# Reading a nanobody interface on a DUF5071 protein

The target, a DUF5071 domain-containing protein: MADAMWMKLRKVPWAKFKMAPASKKQVPRILEALASRKGPRAMKAGHDMWVALCSGQVWPAAEPAFPFLVDILGIAQPEVQGEVLDLFLKFATVPNDETAEDWHKRLRMQLHNEHRFINKLSHSQDAIVADKAERLLEMI

The starting nanobody: DVQLVESGGGLVQPGGSLRLSCAASESISKKTAMAWYRQGPGEQRELVAVIFSKGDAIYADSVKGRFTISRDNAKNMVYLLMSNLRPEDTAVYYCNRYNKTPWGQGTQVTVSS

In silico complex, binder last:
């Protein structure tokens, strides 16, 4: 698991994708911590990821991070799933009209492609996860 | 297509308040997020706030704590209550179903002494 994720993370040219200047950590490091799936380390990583990708605006690094966040969402405990869904709710606010940049359009496509998975989560036994997934479905 | 008509704009002093209204020509779907956007002079249009069918909301950082979006599904109305207005809030404000085109004419808000 960790070795396979590390190999995939190394293939992404992270330096080409801007992240929030306020972030003290690089996105791949935050993803590794978030992949612990539960507990204080993963929850702190959720906050760190919000700072890196969502502080002030949605940042371009959200696009290459998205597939990894989907993988984490599929295996995480409900508290961490909630953190990831909060990121996706913010990602869904990127422009979708004539002002959209190409990476905005690709990120929205990535979100749209997860519609079935998000719909499944809207039926989660965890009420917070279900509610956040329901809200996300209204945006994708 | 649903037609949306924005109103309630005007000239206001800094620190003032306005309430914008958005009237839909027909019933807005109960599972549809609604949004307010704005476009300032020489600026690109930006999202201001989203309101979900159940009443939860998301706000742009620049307006958080000052603006409140609300909806009345029975009346097919969406509102934006703007408080503590600043000159940088000057813009044409647009209402729409989230993620939909085309845009209406909008309503002008001007914050000036």
């Amino acid at each position: 698991m960790a070795d396979a994720m590390w190999m995939k993370l190394r293939k992404v040219p992270w330096a080409k994708f801007k992240m929030a200047p306020a972030s003290k950590k690089q996105v791949p490091r935050i993803l590794e911590a978030l992949a612990s799936r539960k507990g204080p380390r993963a929850m702190k990583a959720g906050h760190d990821m919000w700072v890196a990708l969502c502080s002030g605006q949605v940042w371009p690094a959200a696009e290459p991070a998205f597939p990894f966040l989907v993988d984490i969402l599929g295996i995480a405990q409900p508290e961490v799933q909630g953190e990831v869904l909060d990121l996706f709710l913010k990602f869904a606010t990127v422009p979708n009209d004539e002002t959209a940049e190409d990476w905005h359009k690709r990120l929205r496509m990535q979100l749209h492609n997860e519609h079935r998975f998000i719909n499944k989560l809207s039926h989660s036994q965890d009420a917070i996860v279900a509610d956040k997934a329901e809200r996300l479905l209204e945006m994708i | 297509d649903v037609q949306l008509v924005e109103s309630g704009g005007g000239l206001v002093q800094p620190g003032g308040s306005l309430r914008l209204s958005c009237a839909a020509s027909e019933s807005i779907s109960k599972k549809t997020a609604m949004a307010w956007y704005r476009q300032g002079p020489g600026e690109q249009r930006e999202l201001v706030a989203v309101i979900f069918s159940k009443g939860d909301a998301i706000y742009a950082d620049s307006v958080k704590g000052r603006f409140t979006i609300s909806r009345d599904n029975a009346k097919n109305m969406v509102y934006l209550l703007m408080s503590n207005l600043r000159p940088e809030d000057t813009a044409v404000y647009y209402c729409n179903r989230y993620n939909k085109t085309p845009w209406g004419q909008g309503t002008q808000v001007t914050v000036s002494s």

The target's site combines helical residues (Ala92, Thr93, Arg108, Asp131, Glu134, Arg135, Glu138, Met139) with loop residues (Pro95 to Glu98, and Ile140). Numbering is sequential along each chain, without an antibody scheme.

All structures here are modelled, and every verdict on binding is a prediction from those models rather than a measurement. Each mutant carries substitutions in the nanobody and is compared with the parent sequence, the best design up to that point.

## 1. Positions 32 and 54

What happens with asparagine in place of Thr32 in CDR1 and valine in place of Lys54 in CDR2?

Prediction: The modelled interface deteriorates sharply. In the parent, Thr32 only grazes target Glu138, while Lys54 forms a salt bridge with target Glu134. Valine cannot supply that charge, a plausible cause, but the mutant has no reliable pose and neither substitution is isolated.

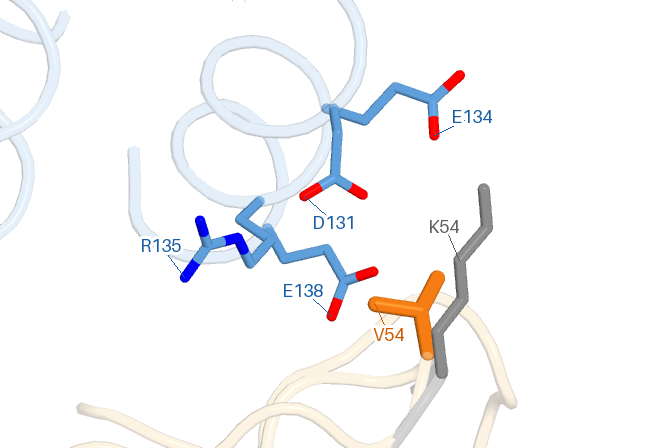
Valine in place of Lys54, overlaid on the parent's pose near target Glu134 and Arg135, with the old side chain gray, the new one orange and target residues blue. Each close-up shows one of several predicted models, with close polar atoms joined by dashes; only those that persist from model to model count as bonds in the text.

## 2. Positions 58 and 98

How does the nanobody fare with phenylalanine in place of Ile58 in CDR2 and valine in place of Tyr98 in CDR3?

Prediction: The pair is expected to enhance affinity, and it enters the parent sequence. Phe58 rests against target Met139, which isoleucine hardly reached. Val98 keeps tyrosine's packing on Met139 but gives up its hydrogen bonds to target Arg108 and the Ala92 backbone. Elsewhere, binder Ala33 settles against target Glu138, and binder Arg45 loses its salt bridge to target Glu98. Better nonpolar packing around the methionine may outweigh the losses.

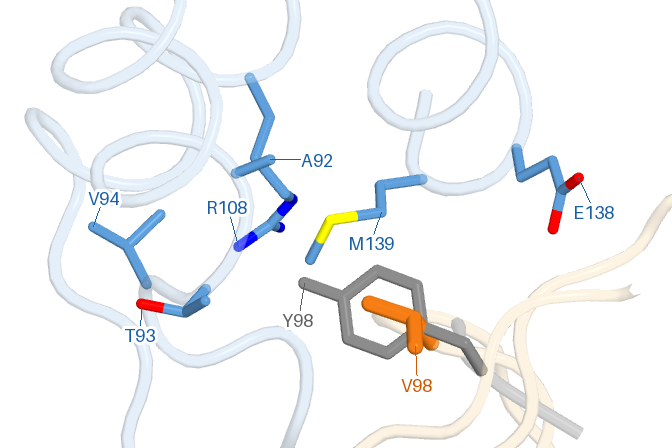
Valine in place of Tyr98, with target Ala92, Arg108 and Met139.

## 3. Position 52

What does tyrosine in place of Phe52 do in CDR2?

Prediction: It is computed to be unfavorable. Both rings lie against target Arg135, Glu138 and Met139, so the contacts do not explain the difference. The added hydroxyl may be costly to bury without a partner.

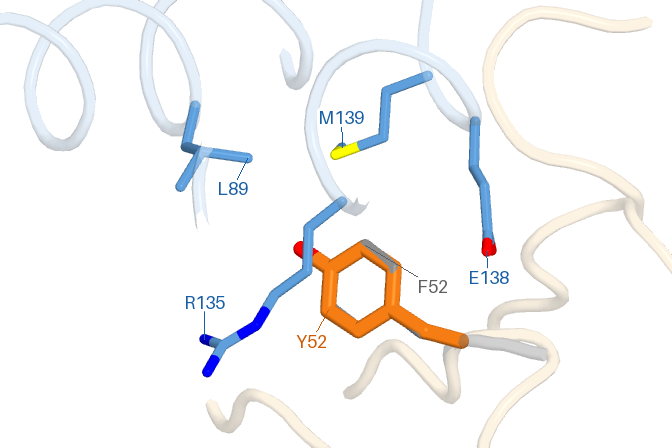
Tyrosine in place of Phe52, with target Arg135, Glu138 and Met139.

## 4. Positions 53 and 100

What follows from lysine in place of Ser53 in CDR2 and arginine in place of Lys100 in CDR3?

Prediction: Together they are expected to reduce affinity. Ser53 hydrogen-bonds to target Glu138 through both backbone and side chain. Lysine keeps the backbone bond and leans on the glutamate without forming a salt bridge. Either residue at 100 merely brushes target Asn96, so losing the serine hydroxyl is the likelier cause.

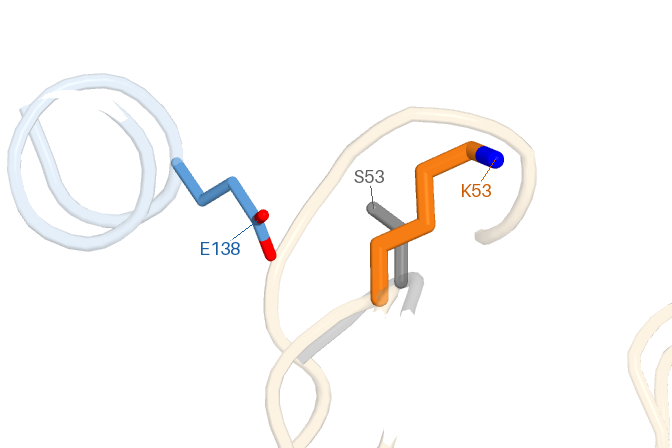
Lysine in place of Ser53, with target Glu138.

## 5. Positions 29 and 101

What about phenylalanine in place of Ser29 in CDR1 and glycine in place of Thr101 in CDR3?

Prediction: The modelled interface improves, and both are carried forward. Neither new residue makes steady contact with the target, and Thr101 had only skimmed target Asn96. The gains lie nearby: binder Val98 adds a backbone hydrogen bond to Asn96, and binder Asn99 reaches target Met139 and the Ile140 backbone. Glycine may let CDR3 settle differently, though Phe29 could also contribute.

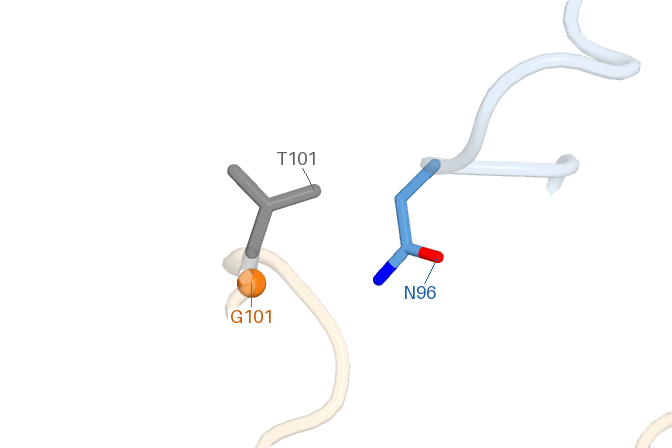
Glycine in place of Thr101, with target Asn96.

## 6. Position 99

How does aspartate in place of Asn99 affect CDR3?

Prediction: Modelled affinity falls. Asparagine packs against target Met139 and Ile140 and hydrogen-bonds to their backbones, whereas aspartate makes only glancing contacts. It cannot donate those bonds, and its negative charge is probably unwelcome beside backbone carbonyls.

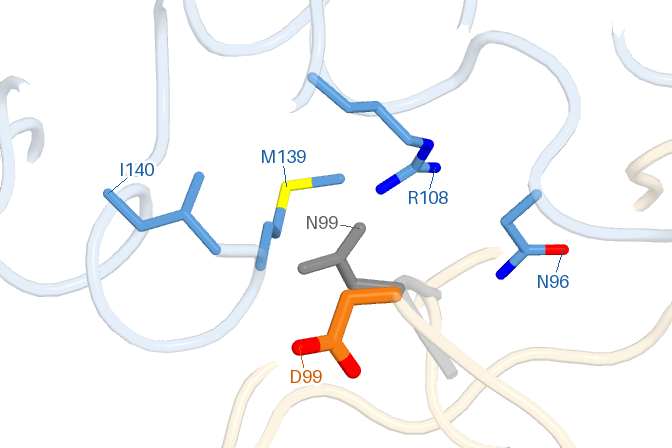
Aspartate in place of Asn99, with target Asn96, Arg108, Met139 and Ile140.

## 7. Positions 32 and 97

What results from asparagine in place of Thr32 in CDR1 and threonine in place of Arg97 in CDR3?

Prediction: The modelled interface is essentially unchanged, and the parent stays. Before and after, binder position 32 just grazes target Glu138, and binder position 97 does the same to target Asn96. Tolerance of Asn32 here points toward Val54 as the problem in the first mutant.

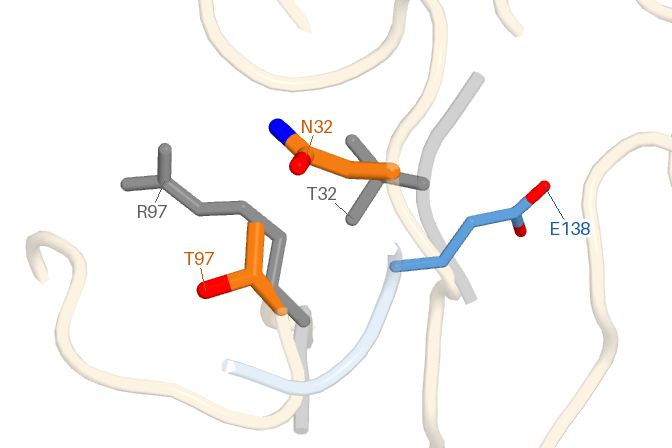
Asparagine in place of Thr32 and threonine in place of Arg97, with target Glu138.

## 8. Position 98

What does phenylalanine in place of Val98 do in CDR3?

Prediction: It is computed to be strongly unfavorable. The ring touches target Ala92 and Thr93 as well as Met139, but valine's backbone hydrogen bonds to target Asn96 and Arg108 disappear. Binder Leu47 leaves Thr93, and binder Asn99 swaps Met139 and Ile140 for Ala92 and Asn96. The bulk seems to displace its neighbors, without tyrosine's hydrogen bonds to compensate.

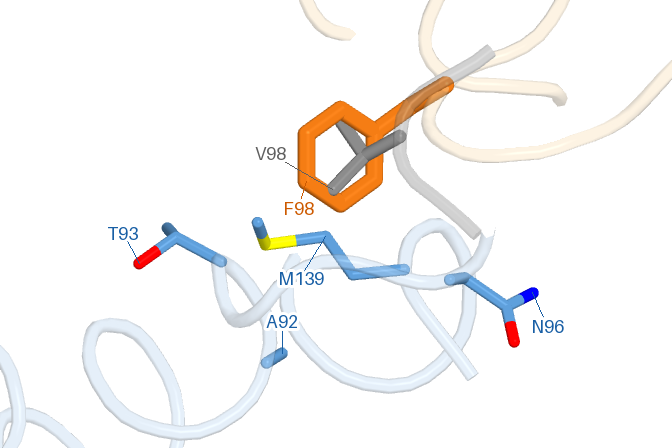
Phenylalanine in place of Val98, with target Ala92, Thr93, Asn96 and Met139.

## 9. Positions 98 and 100

And phenylalanine in place of Val98 together with proline in place of Lys100?

Prediction: Expected affinity again falls steeply. Phe98 sits against target Ala92 and Met139, keeping the backbone bond to Asn96 but not to Arg108. Proline, like lysine, scarcely meets Asn96. Binder Lys54 gains a salt bridge to target Asp131, but binder Arg45, Leu47 and Asn99 lose target Asp97, Thr93 and Met139, respectively. Phe98 could account for the decline alone.

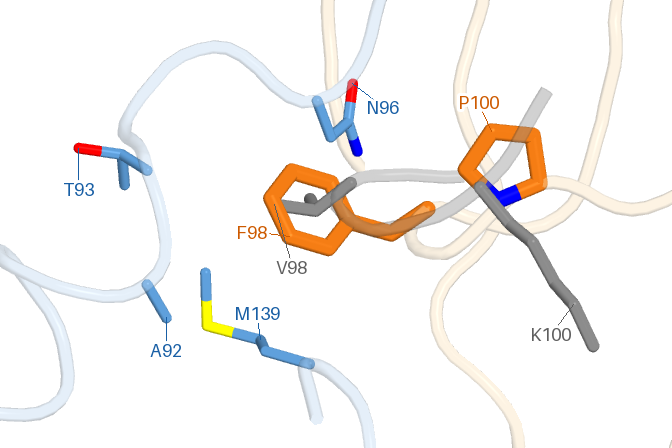
Phenylalanine in place of Val98 and proline in place of Lys100, with target Ala92, Thr93, Asn96 and Met139.

## 10. Positions 53 and 98

What comes of isoleucine in place of Ser53 in CDR2 and serine in place of Val98 in CDR3?

Prediction: The modelled interface deteriorates severely, and no dependable pose emerges. Isoleucine lacks the hydroxyl that bonded to target Glu138, and serine offers little nonpolar surface to target Met139. Either loss could be responsible.

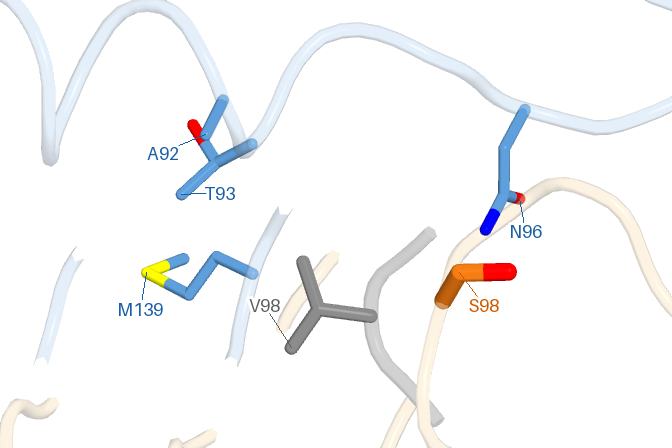
Serine in place of Val98, overlaid on the parent's pose near target Ala92, Thr93, Asn96 and Met139.

## 11. Positions 31 and 52

How does glycine in place of Lys31 in CDR1 combine with tyrosine in place of Phe52 in CDR2?

Prediction: The combination is expected to reduce affinity greatly. Position 31 stays marginal to target Glu138, while Tyr52 loses that residue and retains target Arg135 and Met139. Binder Phe58 also parts from target Thr93, and binder Asn99 from target Ile140. Tyrosine was unfavorable alone, but the parent has since changed, so glycine's share is uncertain.

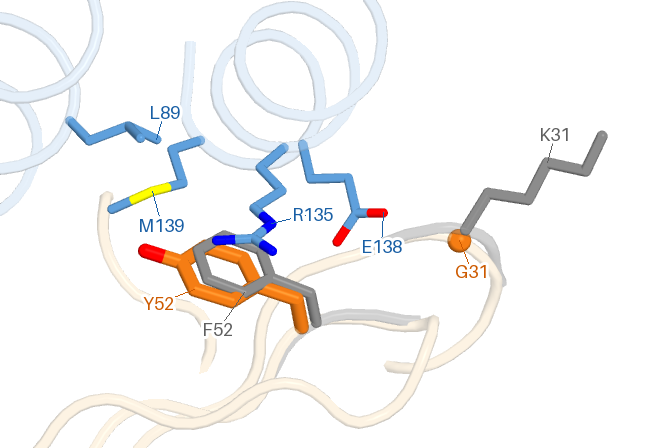
Tyrosine in place of Phe52 and glycine in place of Lys31, with target Arg135, Glu138 and Met139.

## 12. Position 52

What is the effect of isoleucine in place of Phe52?

Prediction: It is computed to be highly unfavorable, leaving no trustworthy pose. Phenylalanine spans target Arg135, Glu138 and Met139. A shorter, branched side chain probably cannot cover that surface, even though it is hydrophobic.

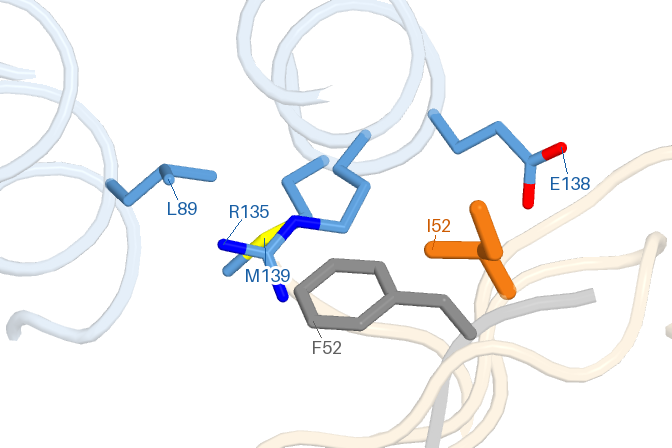
Isoleucine in place of Phe52, overlaid near target Arg135, Glu138 and Met139.

## 13. Position 99

What happens to CDR3 with glycine in place of Asn99?

Prediction: Expected affinity stays about level, and the parent is retained. The contacts with target Met139 and Ile140 vanish, while Gly99 takes over from binder Val98 in making a backbone hydrogen bond to target Asn96. Asparagine's side chain thus seems dispensable, suggesting that aspartate suffered mainly from its charge.

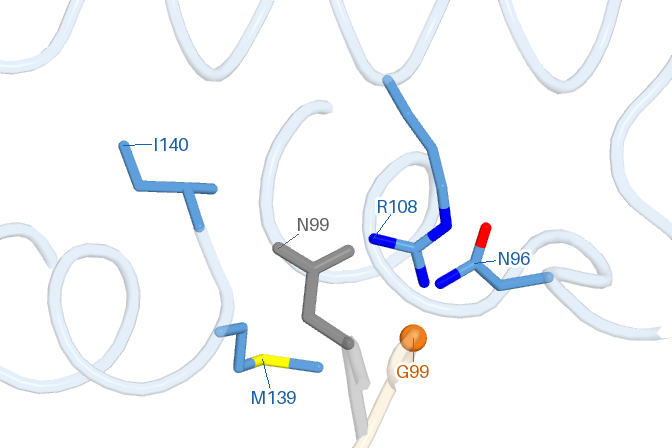
Glycine in place of Asn99, with target Asn96, Met139 and Ile140.

## 14. Position 100

How does glutamine in place of Lys100 fare in CDR3?

Prediction: The substitution is computed to be favorable and joins the parent sequence. Lysine hardly met target Asn96, but glutamine packs against it and hydrogen-bonds to the backbones of target Asn96 and Asp97. Binder Asn99 and Trp103 add hydrogen bonds to Asn96 and Asp97, respectively. This firmer hold on the loop apparently outweighs three lost binder contacts: Phe58 with target Thr93, Val98 with Asn96, and Asn99 packing on target Met139.

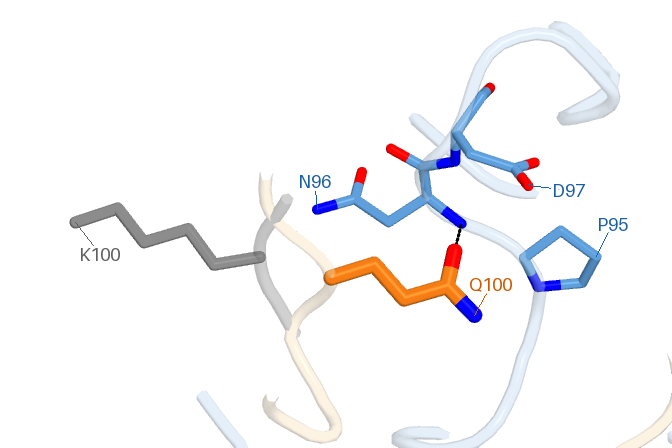
Glutamine in place of Lys100, with target Pro95, Asn96 and Asp97.

## 15. Position 99

What does glutamine in place of Asn99 do in CDR3?

Prediction: The modelled interface improves, and the substitution is kept. Asparagine's side chain bonded to target Asn96, Arg108 and the Ile140 backbone. Glutamine bonds instead to the target Glu138 backbone and packs on Met139 as well as Ile140, keeping its own backbone bond to Asn96. The extra methylene probably helps it span the gap between loop and helix.

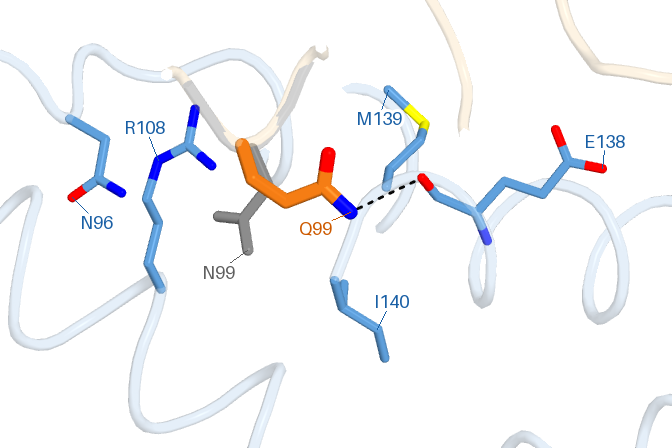
Glutamine in place of Asn99, with target Asn96, Glu138, Met139 and Ile140.

## What this target wants

The best design carries Phe29, Phe58, Val98, Gln99, Gln100 and Gly101. Its interface is confidently modelled, and its predicted binding is far better than the starting nanobody's.

Its sequence: DVQLVESGGGLVQPGGSLRLSCAASESIFKKTAMAWYRQGPGEQRELVAVIFSKGDAFYADSVKGRFTISRDNAKNMVYLLMSNLRPEDTAVYYCNRVQQGPWGQGTQVTVSS

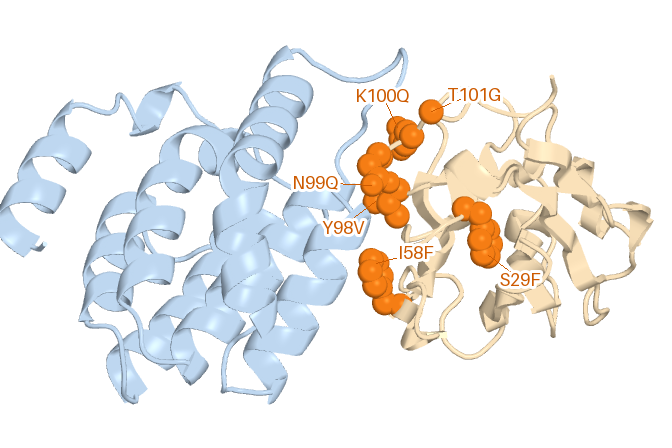
The final complex, with the target pale blue, the nanobody pale orange and side chains that differ from the start as orange spheres.

Against the target's last helix, the predictions favor phenylalanine at binder position 52 and compact, nonpolar valine at 98, both meeting target Met139. Binder Ser53 and Ala33 hold target Glu138, and the positive charge of binder Lys54 pairs with target Glu134.

In CDR3, they favor neutral glutamines at 99 and 100, which hydrogen-bond to the target's backbone. In the framework, Arg45 and Trp103 engage target Asp97, and Leu47 covers target Thr93. Binder Phe29, Phe58 and Gly101 arrived in paired substitutions, so their individual value is unresolved.

The predictions argue against tyrosine or isoleucine at binder position 52, phenylalanine at 98 and aspartate at 99. Less certainly, since these were tested only in pairs, they discourage serine at 98 and replacing Ser53 or Lys54.